The starting design was a nanobody (VHH) of 118 residues, set against a DUF6257 family protein from Streptomyces.

Target sequence: MGAPVPAKPEPQLTASEKTKAAWLIARMAKRAVAGPEVDQSDLERKLDRLLDAARKREAEAQSLR

Starting nanobody sequence: QVQLVESGGGLVQAGGSLRLSCVVSGSIGSLYIMGWYRQAPGKQRELVAAITSAGSTSYVDSVKGRFTISKDNAKKTVYLQMNSLKPEDTADYFCNLLRLSGSRENVWGQGTQVTVSS

Predicted complex (target, then binder):
């Protein structure tokens, strides 16, 4: 019965955001074939921006209600 | 918390087949990459195959045409079908989940040994 460990909420993505996320993630998976130390930071940054924007949109919608 | 349980490894003769399974316990998330990595003694761990939440796949060149990664969303399970096995495929095989939405997590299974005898 302990308190649940806090986790970042899964944001709801628009259809456009889902498509862009799927593209980014597919590029990450393809790049990973080059080796375990391949640099993914550019793709991770783009994905982080997409997810952060979705979280911000949801937080703003929640505060208006 | 997320856990991964691999199964399906074993000893097989060259030319044979094995099917590895990886079951996800807990939340897999809506955006992720799952994959199979392998590590032979004295070597670095290498990606063998990956599959994304959207279904895109990638493979290392040495397994193309022989190995197939697939998933069953309802069972939260990822498979690696390994055909035409060679002694060079002998390794410890690890399932990996990189969960990319919600909390970012990189989770590894404990591994399942595949030994291909000549």
């Amino acid at each position: 019965m302990g308190a649940p460990v806090p986790a970042k909420p899964e944001p709801q993505l628009t259809a456009s955001e889902k498509t862009k996320a799927a593209w980014l993630i597919a590029r990450m998976a393809k790049r990973a074939v080059a080796g375990p130390e391949v640099d993914q930071s550019d793709l991770e940054r783009k994905l982080d921006r997409l997810l952060d924007a979705a979280r911000k949109r949801e937080a703003e919608a929640q505060s208006l209600r | 918390q997320v856990q991964l349980v691999e199964s399906g490894g074993g000893l097989v003769q060259a030319g044979g087949s094995l099917r590895l399974s990886c079951v996800v316990s807990g939340s897999i998330g809506s955006l992720y990459i799952m994959g199979w990595y392998r590590q032979a003694p004295g070597k670095q761990r290498e990606l063998v195959a990956a599959i994304t939440s959207a279904g895109s796949t990638s493979y290392v060149d040495s397994v193309k045409g022989r190995f197939t990664i697939s998933k069953d969303n309802a069972k939260k399970t990822v498979y690696l079908q390994m055909n035409s096995l060679k002694p060079e495929d002998t390794a410890d095989y690890f399932c990996n989940l990189l969960r990319l939405s919600g909390s970012r997590e990189n989770v590894w299974g404990q591994g399942t040994q595949v030994t291909v005898s000549s």

Residues are numbered sequentially along each chain, not by an antibody scheme. All structures and binding effects described here came from computational prediction, not from laboratory measurement.

The nanobody lay across a largely nonpolar helical surface. From CDR1, L31 packed against target A21 and I25, and I33 against target I25, M28 and A29. In CDR2, T52 touched target I25 and S58 hydrogen-bonded to the backbone of target A29, while framework residues L47 and V60 met target V33. From CDR3, L100 rested on target I25, M28 and L47. Binder S30 and S101 hydrogen-bonded to target E10, and binder R104 formed a salt bridge with target D48.

## Round 1: L31F, S58N and L98R

The variant carrying L31F, S58N and L98R had a looser predicted grip than the starting design. F31 kept target A21 and I25 and added L13 and L51, and R98 formed a salt bridge with target E44, where leucine had only grazed target M28. N58 leaned on target K30 but lacked the serine's hydrogen bond to target A29. The added contacts brought no net benefit, although no single replacement could be blamed.

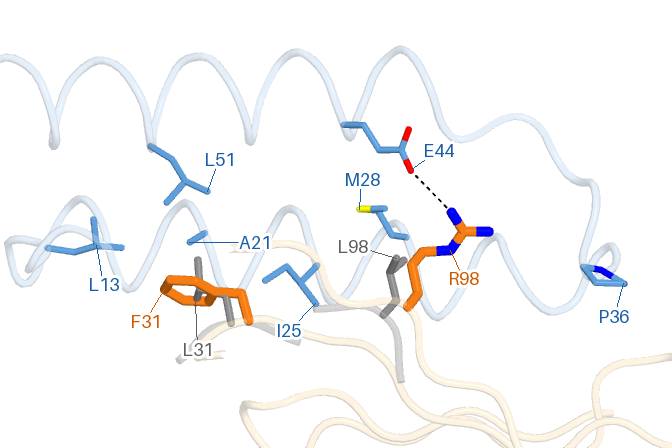
L31F and L98R near target L13, A21, I25, M28, E44 and L51, with old side chains in gray, new ones in orange and target residues in blue. These views use one predicted model apiece and draw its polar contacts as dashes; only those that persist from model to model count as bonds in the text.

## Round 2: R104E

With R104E, predicted affinity fell below that of the starting design. The arginine in CDR3 had paired with target D48, whereas the glutamate lost that salt bridge and sat close to target E44. Placing a negative charge beside this acidic patch probably exchanged attraction for repulsion.

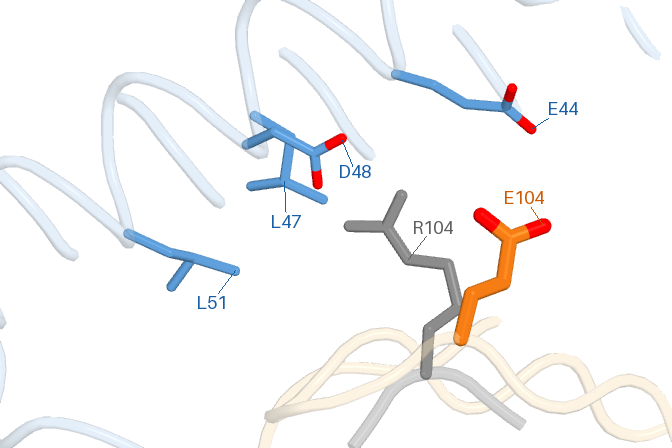
R104E beside target E44, L47, D48 and L51.

## Round 3: I33L

Grafting I33L onto the starting design improved its modelled grip, and this variant became the best design so far. The leucine kept target M28 and A29 but gave up I25. Elsewhere, binder Y37 gained packing on target P36, A50 on target A29 and S101 on target E10. Leucine has the same volume as isoleucine but branches farther from the backbone, which may have let the surrounding surfaces settle together more comfortably.

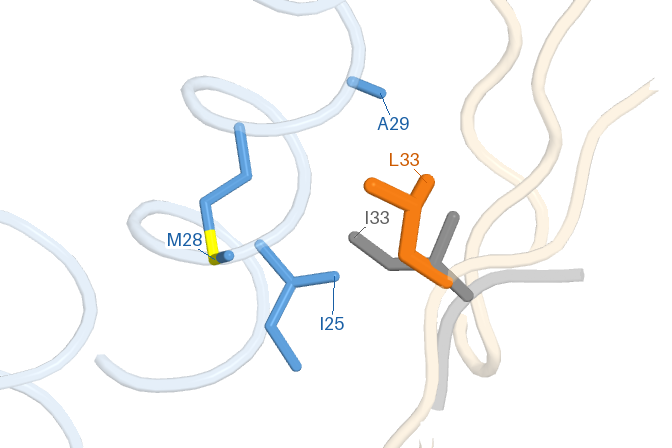
I33L with target I25, M28 and A29.

## Round 4: L33V

The L33V variant was predicted to hold the target more loosely than the best design so far. The shorter side chain in CDR1 still reached target A29 but no longer M28. Binder L31 also lost target I25, while binder A54 picked up target A22. Valine appeared too short to fill the space that leucine had occupied.

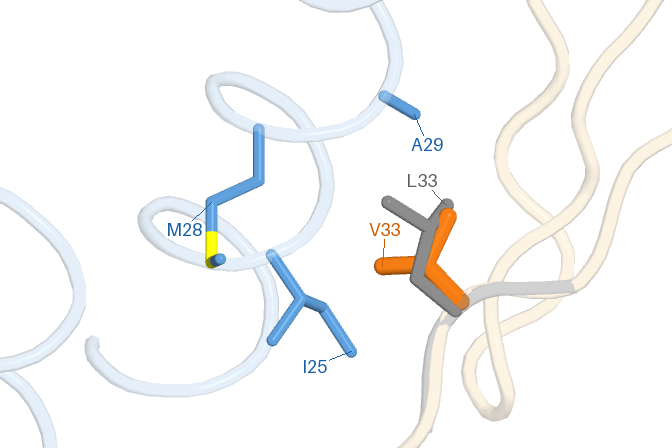
L33V with target I25, M28 and A29.

## Round 5: L100F

Computed affinity diminished with L100F relative to the best design so far. The phenylalanine in CDR3 packed on the same target residues as leucine, namely I25, M28 and L47, but binder A50 lost its contact with target A29. The contacts explained little, though a rigid ring may have fitted this nonpolar site less well than a branched aliphatic chain.

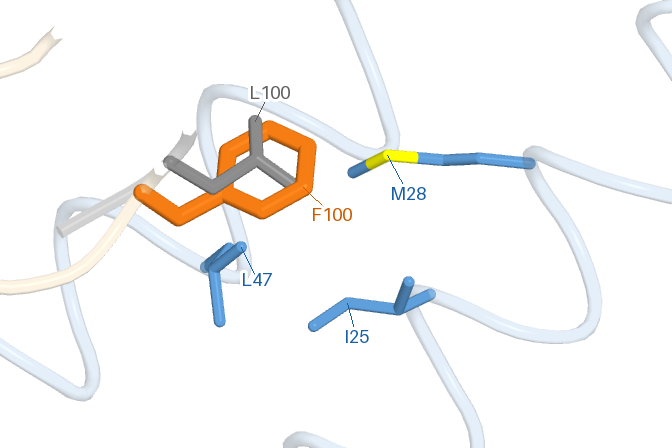
L100F among target I25, M28 and L47.

## Round 6: L31F, L33Y and G102S

Adding L31F, L33Y and G102S to the best design so far greatly loosened its predicted grip. The two CDR1 leucines had covered target A21, I25, M28, A29 and L51, and G102 had lain at the fringe near target K8, E10 and R55. The variant could not be placed reliably, so its contacts were unknown. Crowding by the aromatic rings was a possible cause, but this round did not separate the replacements.

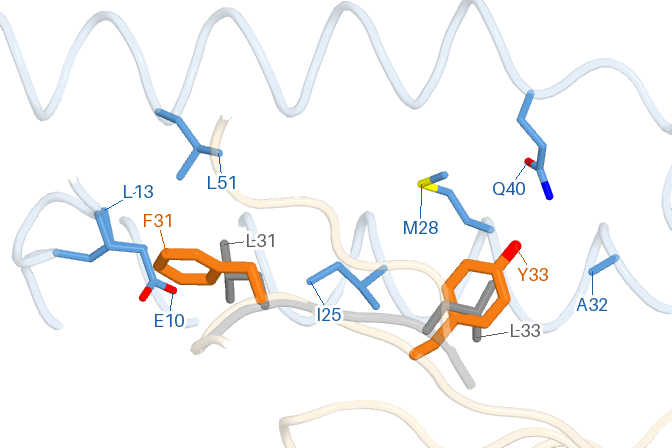
L31F and L33Y with target E10, L13, I25, M28, A32, Q40 and L51.

## Round 7: S56L, L98Y and G102W

The variant with S56L, L98Y and G102W had a looser modelled hold than the best design so far. L56 remained as peripheral as the serine, only brushing target A22 and A26. Y98 packed on target M28 and E44 and hydrogen-bonded to the latter, where leucine had scarcely reached either. W102 lay against target A7 and K8, and binder A50 lost target A29. Giving up a flexible glycine may have strained CDR3, though its effect was not isolated.

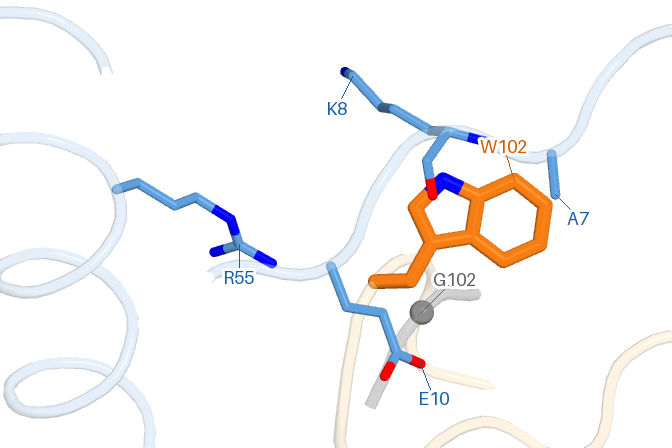
G102W near target A7, K8, E10 and R55.

## Round 8: L31D, L33M and L100W

With L31D, L33M and L100W together, predicted affinity dropped far below that of the best design so far. The nanobody adopted a different pose. D31 exchanged the leucine's nonpolar packing for a salt bridge with target K8 and came close to the like charge of target D48. M33 touched target I25 as well as M28 and A29, while W100 kept target M28 but traded I25 and L47 for E44. Altering these central leucines at once probably disrupted the hydrophobic fit behind the earlier pose.

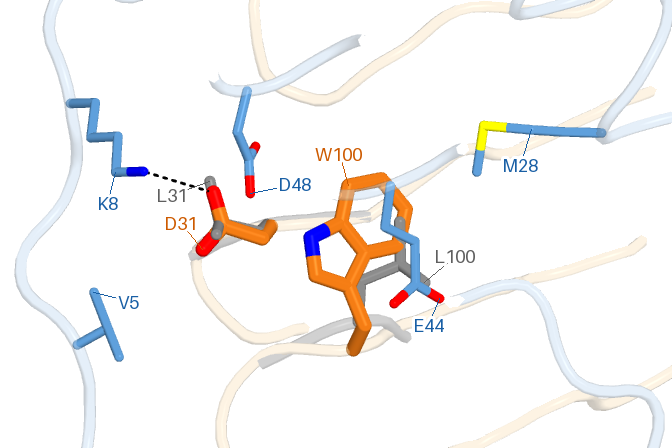
L100W and L31D with target V5, K8, M28, E44 and D48, with the old binder laid onto the new pose.

## Round 9: Y32W, L33Q and R104S

Introducing Y32W, L33Q and R104S weakened the computed grip sharply, and no dependable pose emerged. In the best design so far, Y32 had only skimmed target I25, L33 had packed on target M28 and A29, and R104 had paired with target D48. Glutamine brought a polar group to a nonpolar site and serine could not form a salt bridge, so either might have contributed, as might the bulkier tryptophan.

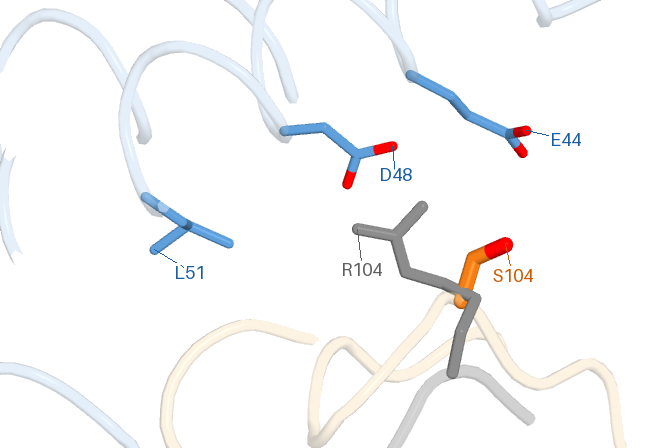
R104S near target E44, D48 and L51, with the variant laid onto the earlier design's pose.

## Round 10: T52R

The predicted grip of the T52R variant was much looser than that of the best design so far. Threonine in CDR2 had touched target I25, and arginine extended across target I25, A26 and A29. At the same time, target A29 lost both the packing from binder A50 and the backbone hydrogen bond from binder S58. The long, charged side chain found no acidic partner and seemed to displace its neighbours.

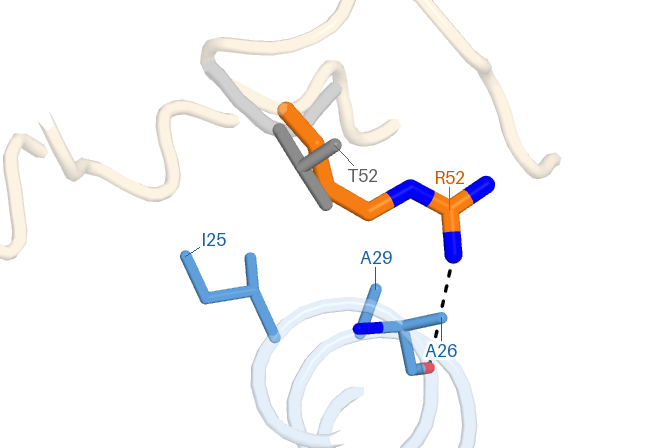
T52R against target I25, A26 and A29.

## Round 11: S58K, Y59R and R104K

Predicted affinity improved with S58K, Y59R and R104K, and this variant, which retained I33L, became the best design so far. K58 gave up the serine's hydrogen bond but packed on target A29 and V33, presumably through its aliphatic stem. R59 made no persistent contact, where tyrosine had grazed target V33, and K104 preserved the salt bridge with target D48. Binder L31 gained target L47 and binder V60 packed on target V33, while packing by A50 and S101 lapsed. The gain could be credited only to the replacements as a set.

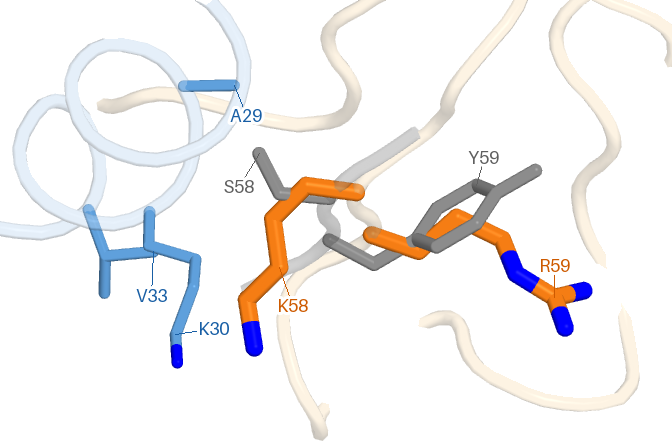
S58K and Y59R near target A29, K30 and V33.

## Round 12: Y32N, S53T and S101Y

Grafting Y32N, S53T and S101Y onto the best design so far loosened its modelled grip substantially. Binder positions 32 and 53 stayed in marginal contact with target I25, and L33 gained packing there. Y101 spread over target E10, P11, L51 and R55 but lacked the serine's hydrogen bond to E10. That loss may have mattered, as may any role of Y32 in shaping CDR1.

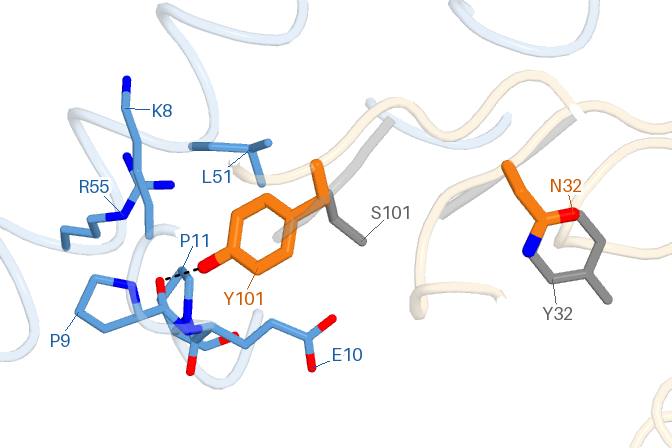
S101Y and Y32N with target K8, P9, E10, P11, L51 and R55.

## Round 13: L98Y

The L98Y variant was predicted to hold the target about as tightly as the best design so far, and it was not carried forward. As in round 7, tyrosine turned glancing contacts with target M28 and E44 into packing and hydrogen-bonded to E44. Binder K58, however, lost target A29. The neutral result suggested that the setback in round 7 owed more to S56L or G102W, although the background had since changed.

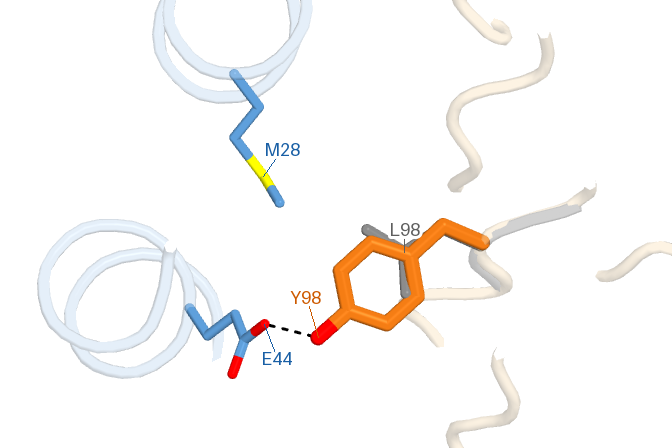
L98Y beside target M28 and E44.

## Round 14: L100E

With L100E, computed affinity fell far below that of the best design so far. Leucine had packed on target I25, M28, E44 and L47, whereas glutamate held no stable contact. Binder L31 lost target L47 and K58 lost target A29, though K104 gained packing on target E44. A carboxylate was probably poorly suited to a hydrophobic site bordered by acidic residues.

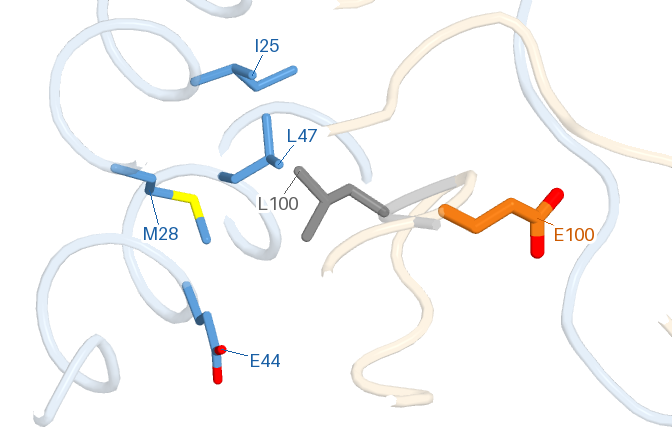
L100E with target I25, M28, E44 and L47.

## Round 15: S30R

Adding S30R left the predicted grip essentially unchanged, and serine was kept. The serine in CDR1 had hydrogen-bonded to target E10. Arginine instead packed against E10 and hydrogen-bonded to the backbone of target P11, without forming a salt bridge. One polar contact with this target loop apparently substituted for another.

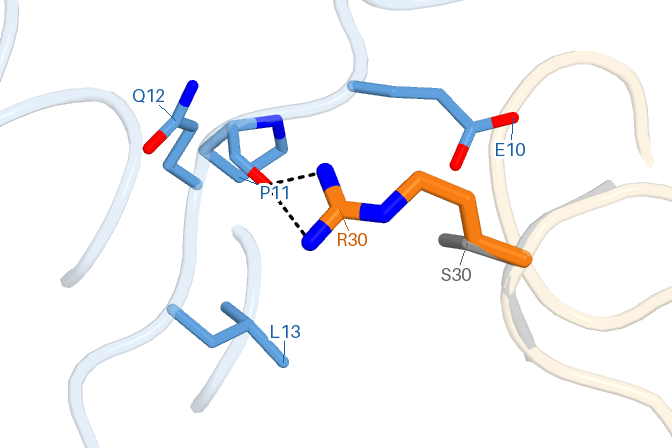
S30R near target E10, P11, Q12 and L13.

## Round 16: S101Y

The variant with S101Y alone had a looser computed grip than the best design so far. Tyrosine packed on target E10 and L51 and hydrogen-bonded to the backbone of target P11, but the serine's bond to E10 disappeared, as did the contact between binder L31 and target L47. A small hydroxyl side chain seemed to suit this position better. The loss was milder than in round 12, implying that Y32N or S53T had added to the cost there.

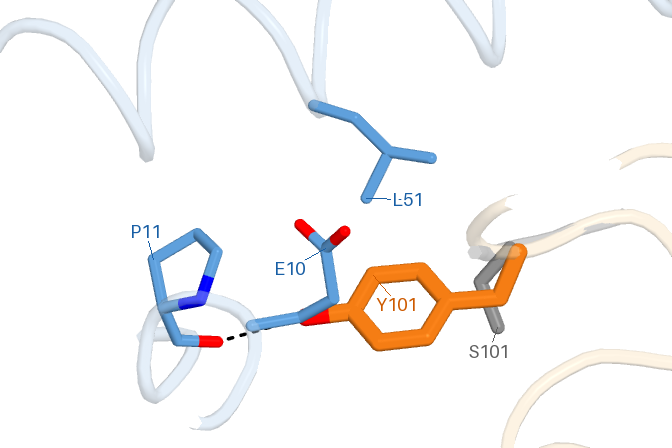
S101Y with target E10, P11 and L51.

## Round 17: L33Y

Modelled affinity diminished steeply with L33Y relative to the best design so far. Tyrosine kept target M28 and A29 and added I25 and A32, and binder S101 gained packing on target E10. However, binder L31 lost target L47 and K58 lost target A29. The ring was probably too large and wedged the neighbouring contacts apart, which could also have accounted for much of the result in round 6.

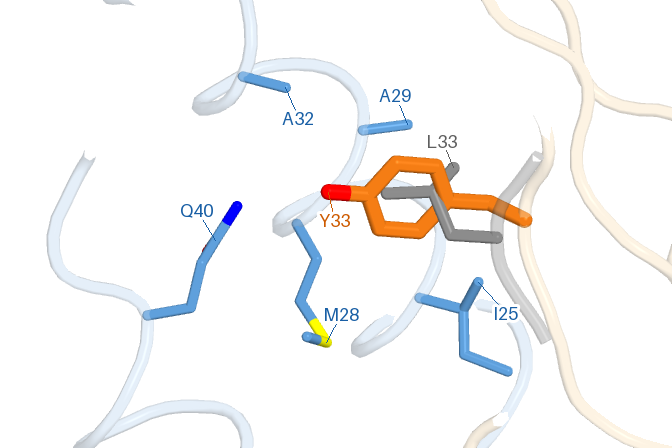
L33Y among target I25, M28, A29, A32 and Q40.

## Round 18: S30A, L31T and L98A

Grafting S30A, L31T and L98A onto the best design so far greatly weakened its predicted grip and left its position on the target uncertain. Alanine could not reproduce the side-chain hydrogen bond from S30 to target E10, and threonine was smaller and more polar than the leucine that had spanned target A21, I25, L47 and L51. L98 had been only lightly engaged with target M28 and E44. Lost packing at binder position 31 was a plausible cause, but it was not tested alone.

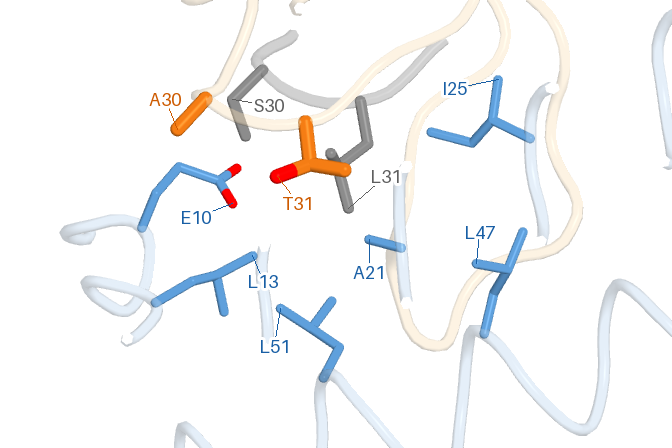
L31T and S30A with target E10, L13, A21, I25, L47 and L51.

## The resulting design

The best design overall came from round 11 and carried I33L, S58K, Y59R and R104K. It was predicted to bind far better than the starting design, and its interface was modelled with confidence.

Final nanobody sequence: QVQLVESGGGLVQAGGSLRLSCVVSGSIGSLYLMGWYRQAPGKQRELVAAITSAGSTKRVDSVKGRFTISKDNAKKTVYLQMNSLKPEDTADYFCNLLRLSGSKENVWGQGTQVTVSS

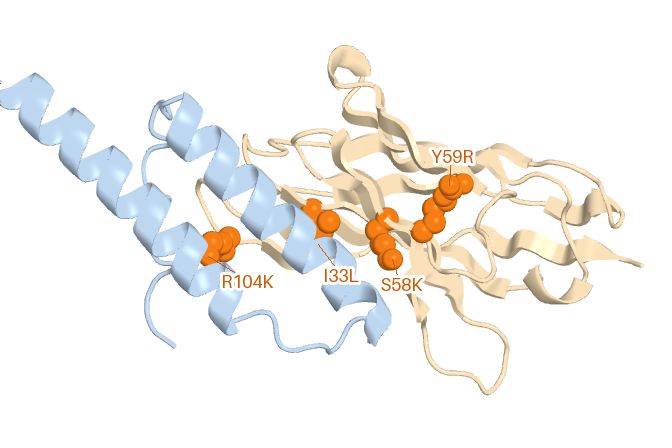
The whole final complex, with the target in pale blue, the binder in pale orange and side chains that differ from the start as orange spheres.

The predictions favored medium-sized aliphatic side chains over the helical patch formed by target A21, I25, M28, A29, L47 and L51, supplied by binder leucines at positions 31, 33 and 100. Leucine outperformed isoleucine, valine and tyrosine at 33, and phenylalanine and glutamate at 100. Every variant that altered L31 also fared worse, though always alongside other replacements. Binder K58, L47 and V60 extended the packing to target V33, and framework Y37 and W108 covered target P36.

Around this core, the predictions favored a positive charge at binder position 104 facing target D48, a serine at 101 bonded to target E10, and a compact threonine rather than arginine at 52. Arginine at 30 and tyrosine at 98 were tolerated without benefit. The changes to avoid were acidic side chains near target E44 and D48, and bulky ones at binder positions 33, 52, 100 and 101, which lowered predicted affinity even when they touched more of the target.